# Binder mutations against a PilT-like protein from Methylococcaceae

Target sequence: MTKQVVLDASAVLAYLQDETGHEKVHEVLVEGRGILSTVNAAEVVGKLLEAGLAELSVKSVMDNLELQIEPFDDKQAWETGKLRLSTREIGLSLGDRACLTLAYLKKLPVITADKHWDKLATGVKVIQLR

Starting binder: HRLSEEEMLEDFDVLAEKLARILREQGRPSAAERFALLTQGQAIFEGGGLSEEAHDEFVRIFNRAVDRGSVAELRAYLREVAKR

Here is the predicted structure of the unmutated complex.
């Protein structure tokens, strides 16, 4: 049985845009193994709206990603806040730290298209789309 | 560039046929295919100067076409809306 995986916003956007490595995300999604924090879902929605896509179109796409959307809660907020100091030099956003927190707490790997994640020393396995 | 009625009809036919092929071969589009089709549809609506209301209706009809596995309603709507 193949393990679940957490996606950051960059991985979802790469998948939607058929960017390099999108096949790996597609496999995760069709197998029902993808997890996305509500913080990162907000980032994807925001990016699609900024690109000019109509709200109804964004909703249609998001509803059909077939991801497990994981609510961001108090425990995650505390852990995410603690990551600010240890990741300050890398320049990770709040959303990046929320994604890392979710993967850390669930003991799952993360898929990302952001090469800055290669610099992390968090103990979370990072799978690069490249 | 503002699309003519003829150009809109041609582009709408391509879009509807692409969805029809996906429905025949796969049963439903993936999220990426849905994103690509909805993005293409939006570009045609904007290029043809069609209203936001007409575009919203397109998205609802597109979603029904996927749910029902048939593009007949979508084709009829797109042909009608291109004449506006």
């Amino acid at each position: 049985m193949t393990k679940q995986v957490v996606l950051d916003a960059s991985a979802v956007l790469a998948y939607l845009q058929d960017e390099t490595g999108h096949e790996k995300v597609h496999e995760v999604l069709v197998e029902g193994r993808g997890i996305l924090s509500t913080v990162n879902a907000a980032e994807v929605v925001g990016k699609l709206l900024e690109a000019g896509l109509a709200e109804l179109s964004v909703k249609s796409v998001m509803d059909n990603l077939e991801l497990q959307i994981e609510p961001f809660d108090d425990k995650q907020a505390w852990e995410t806040g603690k990551l600010r100091l240890s990741t300050r030099e890398i320049g990770l956003s709040l959303g990046d730290r929320a994604c890392l927190t979710l993967a850390y707490l669930k003991k799952l790997p993360v898929i990302t298209a952001d090469k800055h994640w290669d610099k992390l020393a968090t103990g979370v396995k990072v799978i690069q789309l490249r | 560039h503002r699309l003519s009625e003829e150009e809109m009809l041609e582009d709408f036919d391509v879009l509807a046929e692409k969805l029809a092929r996906i429905l025949r071969e796969q049963g439903r589009p993936s999220a990426a295919e849905r994103f690509a089709l909805l993005t293409q549809g939006q570009a045609i609506f904007e290029g043809g100067g069609l209203s936001e209301e007409a575009h919203d209706e397109f998205v609802r009809i597109f979603n029904r076409a996927v749910d029902r596995g048939s593009v007949a309603e979508l084709r009829a709507y797109l042909r009608e809306v291109a004449k506006r």

The site on this PilT-like protein is mostly helical, and the binder meets it mainly with helices 2 and 3. On helix 2, F35 sits among the target's hydrophobic L16, L48, L53 and V61, while Q42 hydrogen-bonds to the backbone of the target loop at G52 and A54. Binder R28, R34 and N63 supply hydrogen bonds around target S60 and N64.

All structures and outcomes here come from computed predictions of the interface, not from measurements of binding. Every mutation is in the binder, and each variant is built on and compared with the running best, initially the starting design.

## 1. Positions 38 and 55

With L to T at position 38 and H to R at position 55, the modelled interaction gets weaker. In the starting design, L38 rests against target S57, and H55 only grazes target A54 and S57. The shorter, branched threonine may cover S57 less well, but the variant has no reliable pose in which to check this.

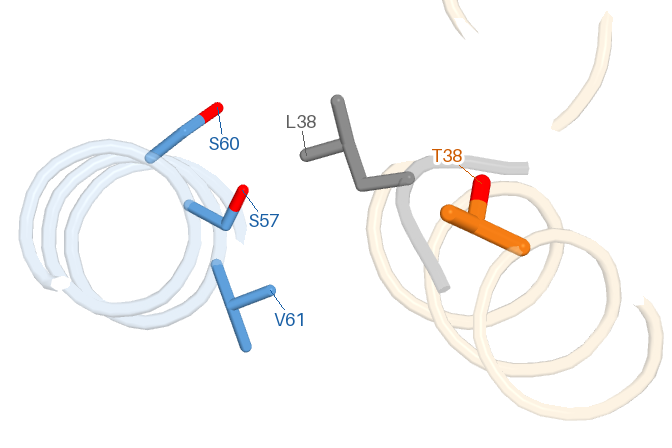
L to T at position 38 near target S57, S60 and V61, with the old side chain gray, the new one orange and target residues blue. Here and below, any dashes link polar atoms that lie close in one sampled model; the text goes by what most predictions agree on, which may be fewer bonds.

## 2. Positions 32, 42 and 59

Changing A to S at position 32, Q to M at position 42 and V to Y at position 59 weakens the modelled interaction. The new placement is uncertain. Methionine lacks the amide with which Q42 bonds to the target backbone, a plausible cost, though the contacts of A32 with target Y15 and V59 with target L56 may also suffer.

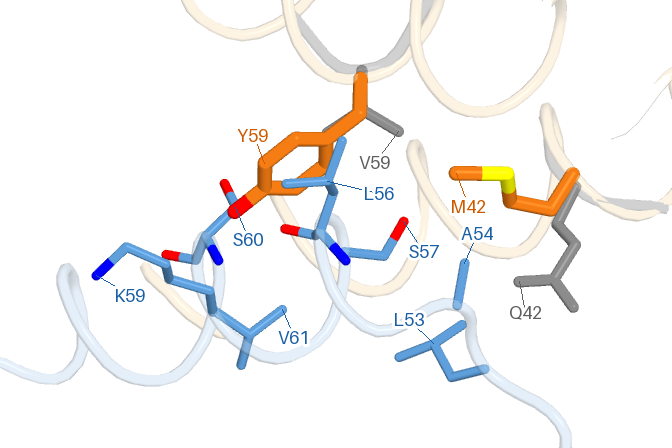
Q to M at position 42 and V to Y at position 59, overlaid on the earlier pose near target L53, A54 and L56.

## 3. Positions 30, 32 and 39

The modelled interaction weakens with S to D at position 30, A to P at position 32 and T to E at position 39. No dependable pose emerges. Proline could distort helix 2 where A32 meets target Y15, and glutamate puts a charge where T39 brushes the nonpolar target L53.

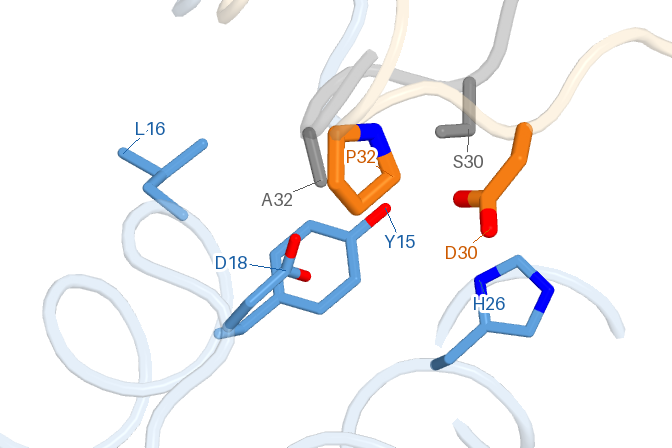
A to P at position 32 and S to D at position 30, overlaid on the earlier pose near target Y15, L16 and D18.

## 4. Positions 30 and 38

S to L at position 30 and L to N at position 38 give a weaker modelled interaction. The binder's loop residue S30 hardly reaches target Y15, so the loss of leucine against target S57 is the likelier cause. The new contacts are too uncertain to confirm it.

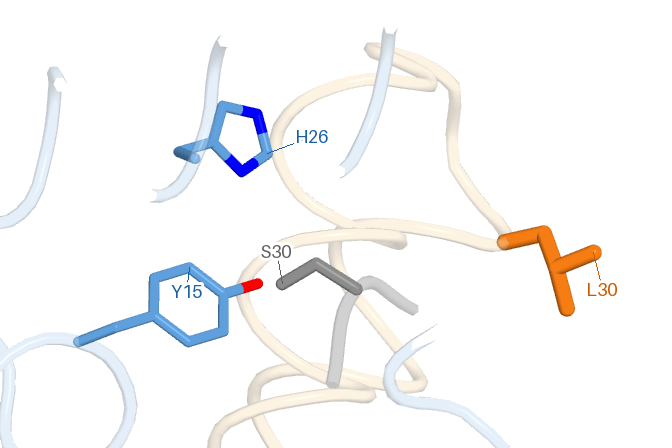
S to L at position 30, overlaid on the earlier pose near target Y15 and H26.

## 5. Positions 28 and 32

After R to Q at position 28 and A to G at position 32, the modelled interaction is weaker. The binder cannot be placed reliably. Glutamine may fall short of the hydrogen bond R28 makes to target N64, while glycine removes the methyl group touching target Y15 and tends to loosen helices.

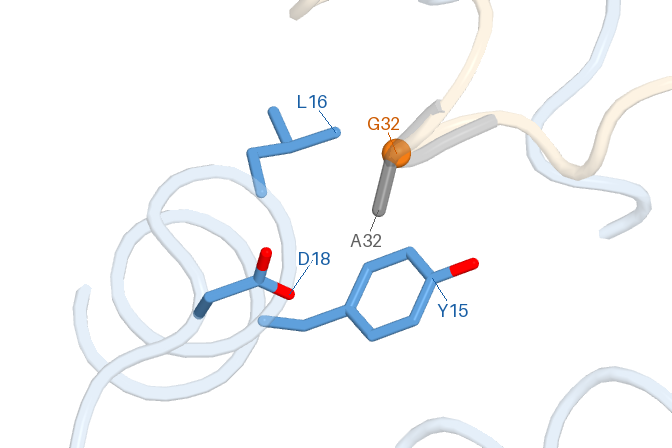
A to G at position 32, overlaid on the earlier pose near target Y15, L16 and D18.

## 6. Positions 32 and 46

Pairing A to E at position 32 with E to D at position 46 makes the modelled interaction weaker. Binder E46 only skims target G52, whereas A32 lies against target Y15. Glutamate at 32 might be repelled by nearby target D18, although no trustworthy pose shows this.

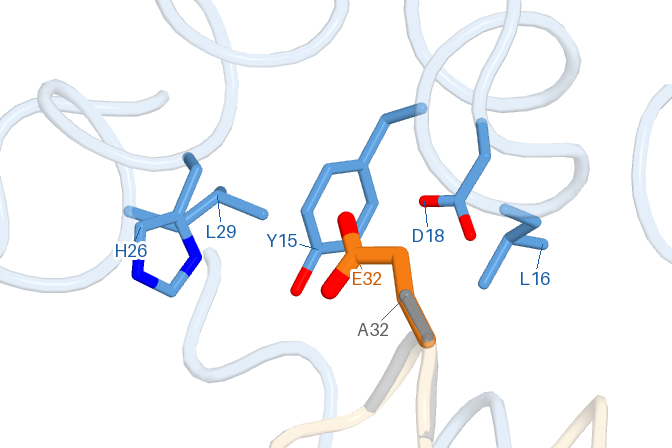
A to E at position 32, overlaid on the earlier pose near target Y15, L16 and D18.

## 7. Positions 38, 39 and 42

This variant carries L to D at position 38, T to L at position 39 and Q to I at position 42, and the modelled interaction gets weaker. Its pose is unresolved. Aspartate may be costly to bury against target S57, and isoleucine's side chain cannot hydrogen-bond to target G52 or A54.

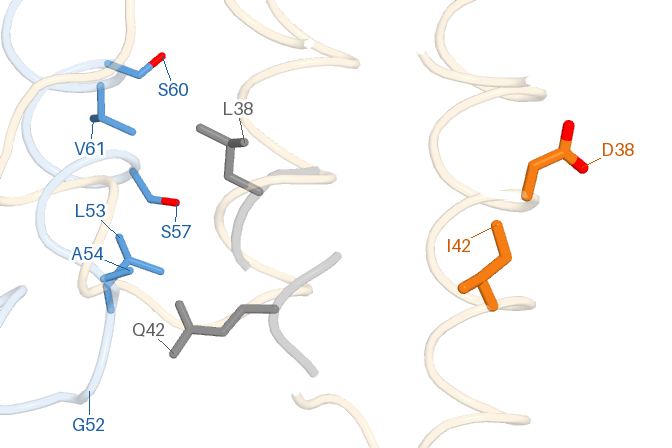
Q to I at position 42 and L to D at position 38, overlaid on the earlier pose near target G52, A54 and S57.

## 8. Positions 32, 42 and 56

A to N at position 32, Q to I at position 42 and D to V at position 56 together weaken the modelled interaction. Valine might seem a good replacement for binder D56 beside target L56, but no convincing pose forms. Losing the Q42 amide is again a possible cause. The starting design remains the running best.

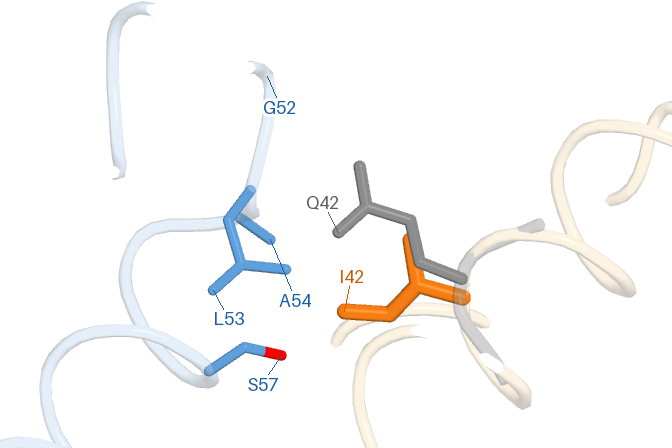
Q to I at position 42, overlaid on the earlier pose near target G52, L53 and A54.

## 9. Positions 32 and 63

With A to R at position 32 and N to D at position 63, the modelled interaction gets much stronger. Where alanine touched only target Y15, arginine lies along target Y15, L16, D18 and H22, forming a salt bridge with D18 and a backbone hydrogen bond with Y15. Binder F35 also gains contact with target Q17.

Binder D63 keeps the hydrogen bond to target S60, and its charged carboxylate may be a better acceptor than asparagine's amide. The gain belongs to the pair, and both mutations enter the running best.

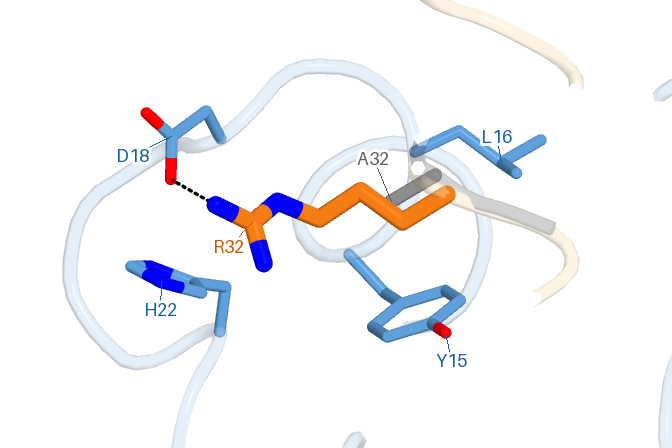
A to R at position 32 near target Y15, L16, D18 and H22.

## 10. Positions 28, 32 and 60

The modelled interaction stays about the same with R to A at position 28, R to A at position 32 and R to I at position 60. Binder A32 touches target Y15 and L16, but the salt bridge goes, as does the contact of F35 with target Q17. Positions 28 and 60, already marginal, make no lasting contact.

The salt bridge therefore looks dispensable here, which suggests that the retained D63 matters more than its contact implies. The running best is unchanged.

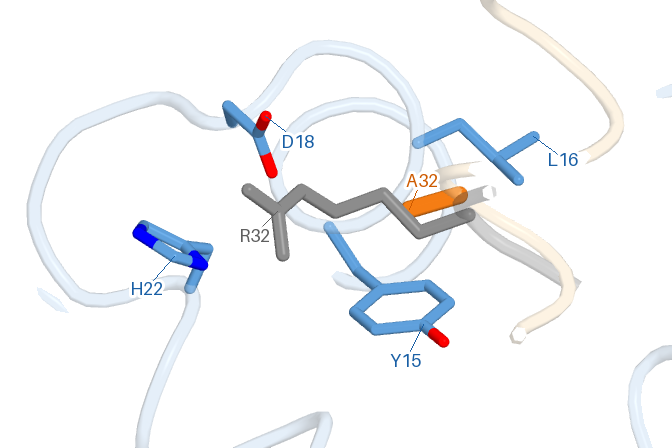
R to A at position 32 near target Y15, L16, D18 and H22.

## 11. Positions 31, 34 and 38

Combining A to Y at position 31, R to Q at position 34 and L to Q at position 38 leaves the modelled interaction much weaker. No reliable pose remains. Tyrosine may crowd the spot where A31 meets target L65, and the glutamines may provide poorer packing against target V61 and S57.

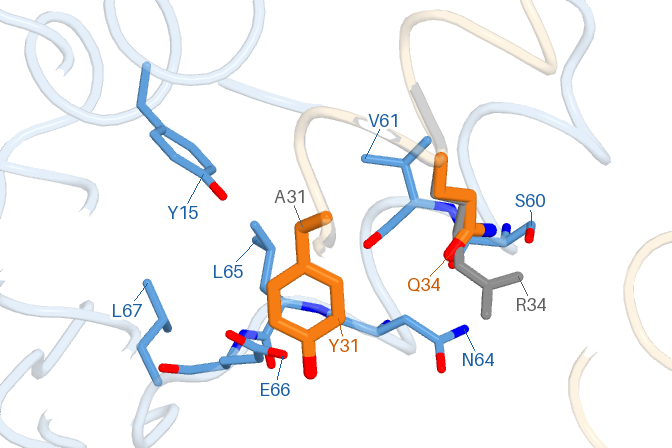
A to Y at position 31 and R to Q at position 34, overlaid on the earlier pose near target V61, N64 and L65.

## 12. Positions 42, 55 and 60

Q to Y at position 42, H to S at position 55 and R to V at position 60 sharply weaken the modelled interaction. The placement is uncertain. Binder H55 and R60 were only peripheral, so suspicion falls on tyrosine, whose rigid ring probably cannot reproduce glutamine's bonds to target G52 and A54.

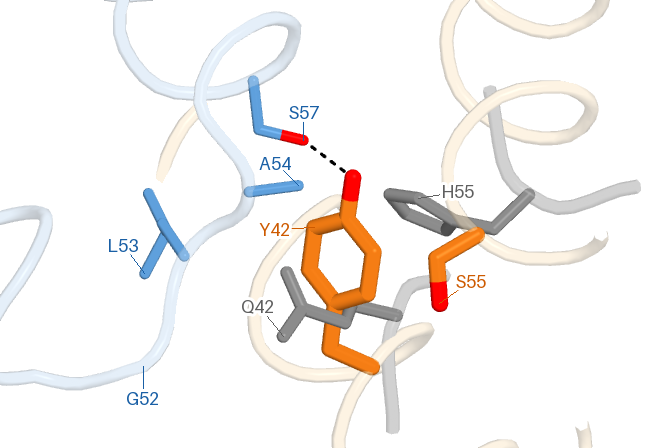
Q to Y at position 42 and H to S at position 55 near target G52, L53, A54 and S57.

## 13. Positions 31 and 63

The modelled interaction becomes much weaker with A to W at position 31 and D to N at position 63. The binder has no dependable placement. Tryptophan may be too large beside target L65, but the variant also removes the carboxylate facing target S60, so bulk alone cannot be blamed.

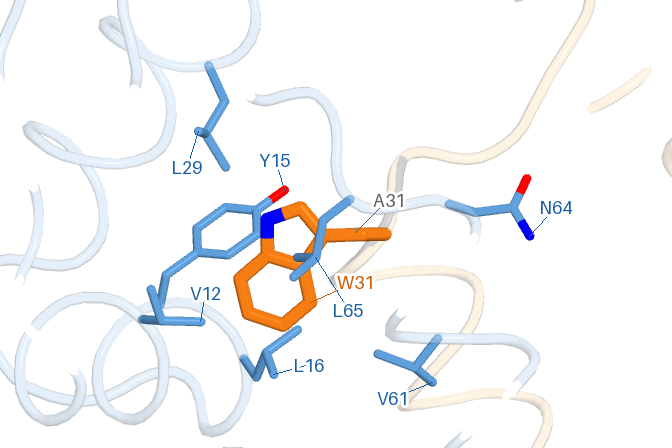
A to W at position 31, overlaid on the earlier pose near target Y15, V61 and L65.

## 14. Positions 31, 38 and 42

After A to M at position 31, L to S at position 38 and Q to F at position 42, the modelled interaction is far weaker. Methionine adds bulk by target L65, serine offers less surface to target S57, and phenylalanine has no polar group for the target loop. With the pose unresolved, any of these could be responsible.

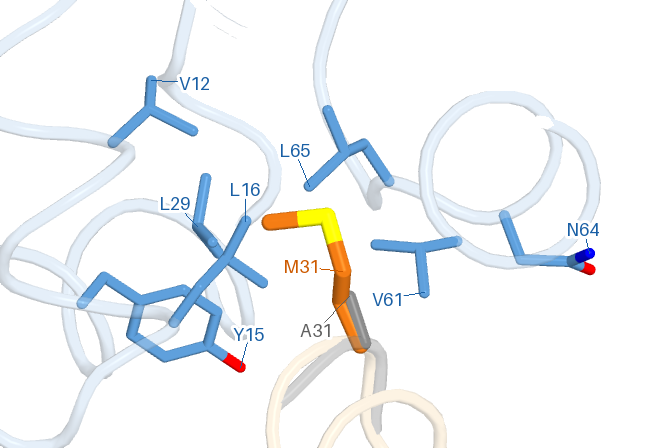
A to M at position 31, overlaid on the earlier pose near target Y15, V61 and L65.

## 15. Positions 32 and 35

R to E at position 32 and F to K at position 35 weaken the modelled interaction greatly. No credible pose is found, though chemistry suggests causes. Glutamate reverses the charge facing target D18, and lysine puts a charge where an aromatic ring sat among target L16, L48, L53 and V61.

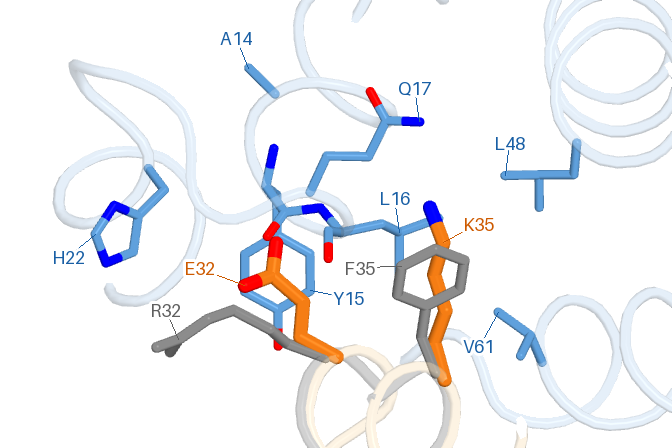
F to K at position 35 and R to E at position 32, overlaid on the earlier pose near target Y15, L16, L48 and V61.

## 16. Positions 28, 42 and 55

With R to T at position 28, Q to Y at position 42 and H to Y at position 55, the modelled interaction gets much weaker. The new contacts are unreliable. Binder R28 and H55 only brush the target in the running best, which again points to the loss of Q42's bonds to the target loop.

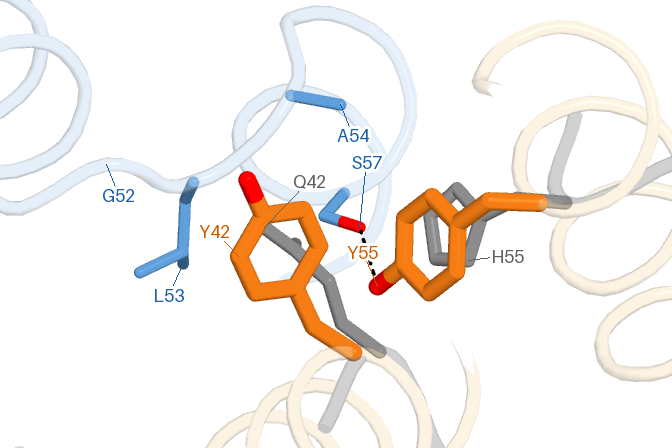
Q to Y at position 42 and H to Y at position 55 near target G52, L53, A54 and S57.

## 17. Positions 32 and 63

Changing R to Q at position 32 and D to A at position 63 makes the modelled interaction far weaker. Glutamine loses the salt bridge but still lies against target Y15 and L16, and it hydrogen-bonds to target H22 and the Y15 backbone. Alanine gives up the bond to target S60, and binder R34 loses contact with target V61. Since variant 10 tolerates losing the salt bridge, removing D63 is the likelier cause.

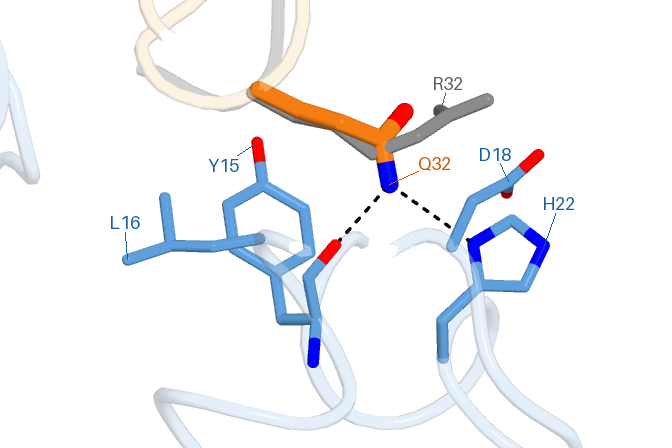
R to Q at position 32 near target Y15, L16, D18 and H22.

## 18. Positions 10, 34 and 60

E to R at position 10, R to I at position 34 and R to L at position 60 make the modelled interaction stronger. Isoleucine gives up arginine's hydrogen bonds to target S60 and N64 but keeps the packing against V61 and N64. Binder L60 settles against target L56, which arginine only grazed, and binder A31 gains contact with target N64.

Better nonpolar matching plausibly outweighs the lost bonds, though no mutation is tested alone. Position 10, on helix 1, has no lasting target contact before or after. All three mutations join the running best.

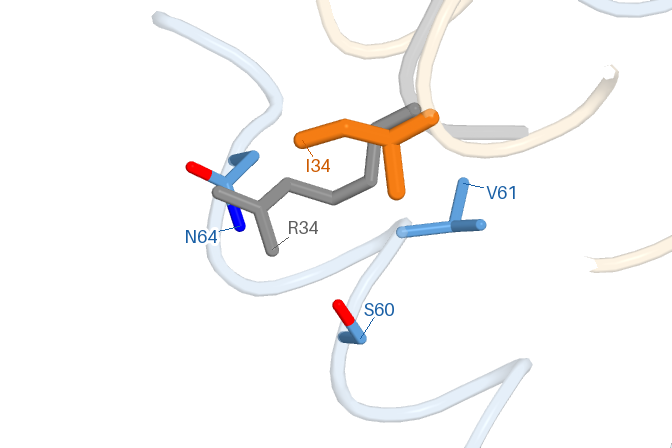
R to I at position 34 near target S60, V61 and N64.

## 19. Positions 38, 55 and 60

The modelled interaction gets much weaker with L to V at position 38, H to F at position 55 and L to F at position 60. Binder V38 still touches target S57, and F55 now rests on target A54. However, F60 loses leucine's contact with target L56, and binder R32 no longer meets target H22. These modest shifts do not fully explain so large a drop.

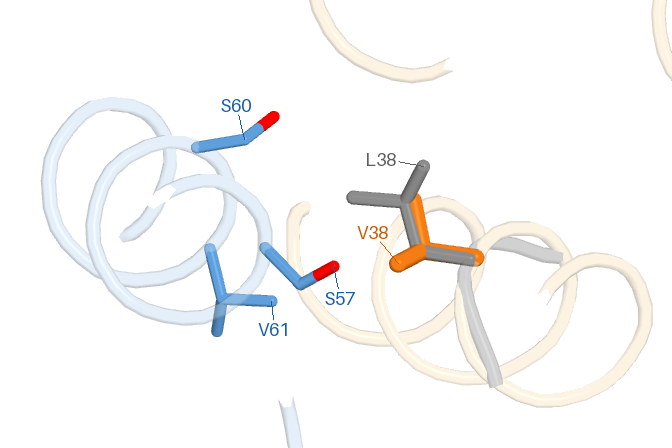
L to V at position 38 near target S57, S60 and V61.

## What the predictions favor

The best design overall is variant 18, which also carries the mutations of variant 9. Its interface is confidently predicted, and its modelled interaction is much stronger than the starting design's.

Final binder: HRLSEEEMLRDFDVLAEKLARILREQGRPSAREIFALLTQGQAIFEGGGLSEEAHDEFVLIFDRAVDRGSVAELRAYLREVAKR

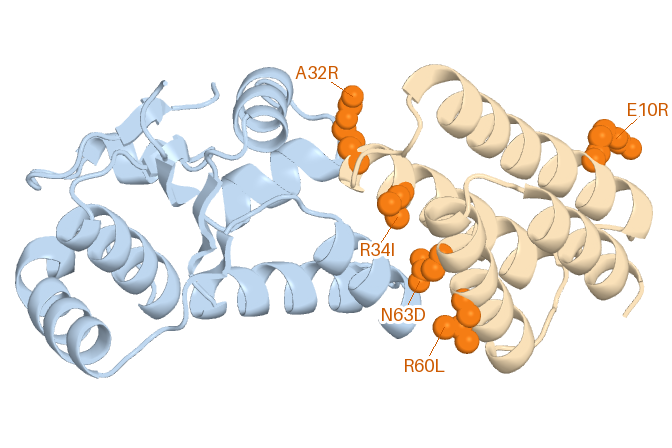
The whole final complex, with the target pale blue, the binder pale orange and side chains that differ from the start as orange spheres.

On helix 2, the predictions favor aromatic F35 in the target's hydrophobic patch, leucine at 38 against target S57, and the Q42 amide against the target backbone at G52 and A54. Position 31 appears best kept small beside target L65. Arginine at 32 complements target D18, although alanine is tolerated in one combination. Nonpolar I34 suits target V61.

On helix 3, they favor aspartate at 63 as a hydrogen-bond partner for target S60, and leucine at 60 joining binder D56 and V59 around target L56.

The predictions disfavor variants with bulk at 31, an acid at 32, a charge at 35, a shorter or polar residue at 38, a hydrophobic or aromatic residue at 42, or a neutral residue at 63. Every variant combines mutations, so each of these single-position preferences is an inference.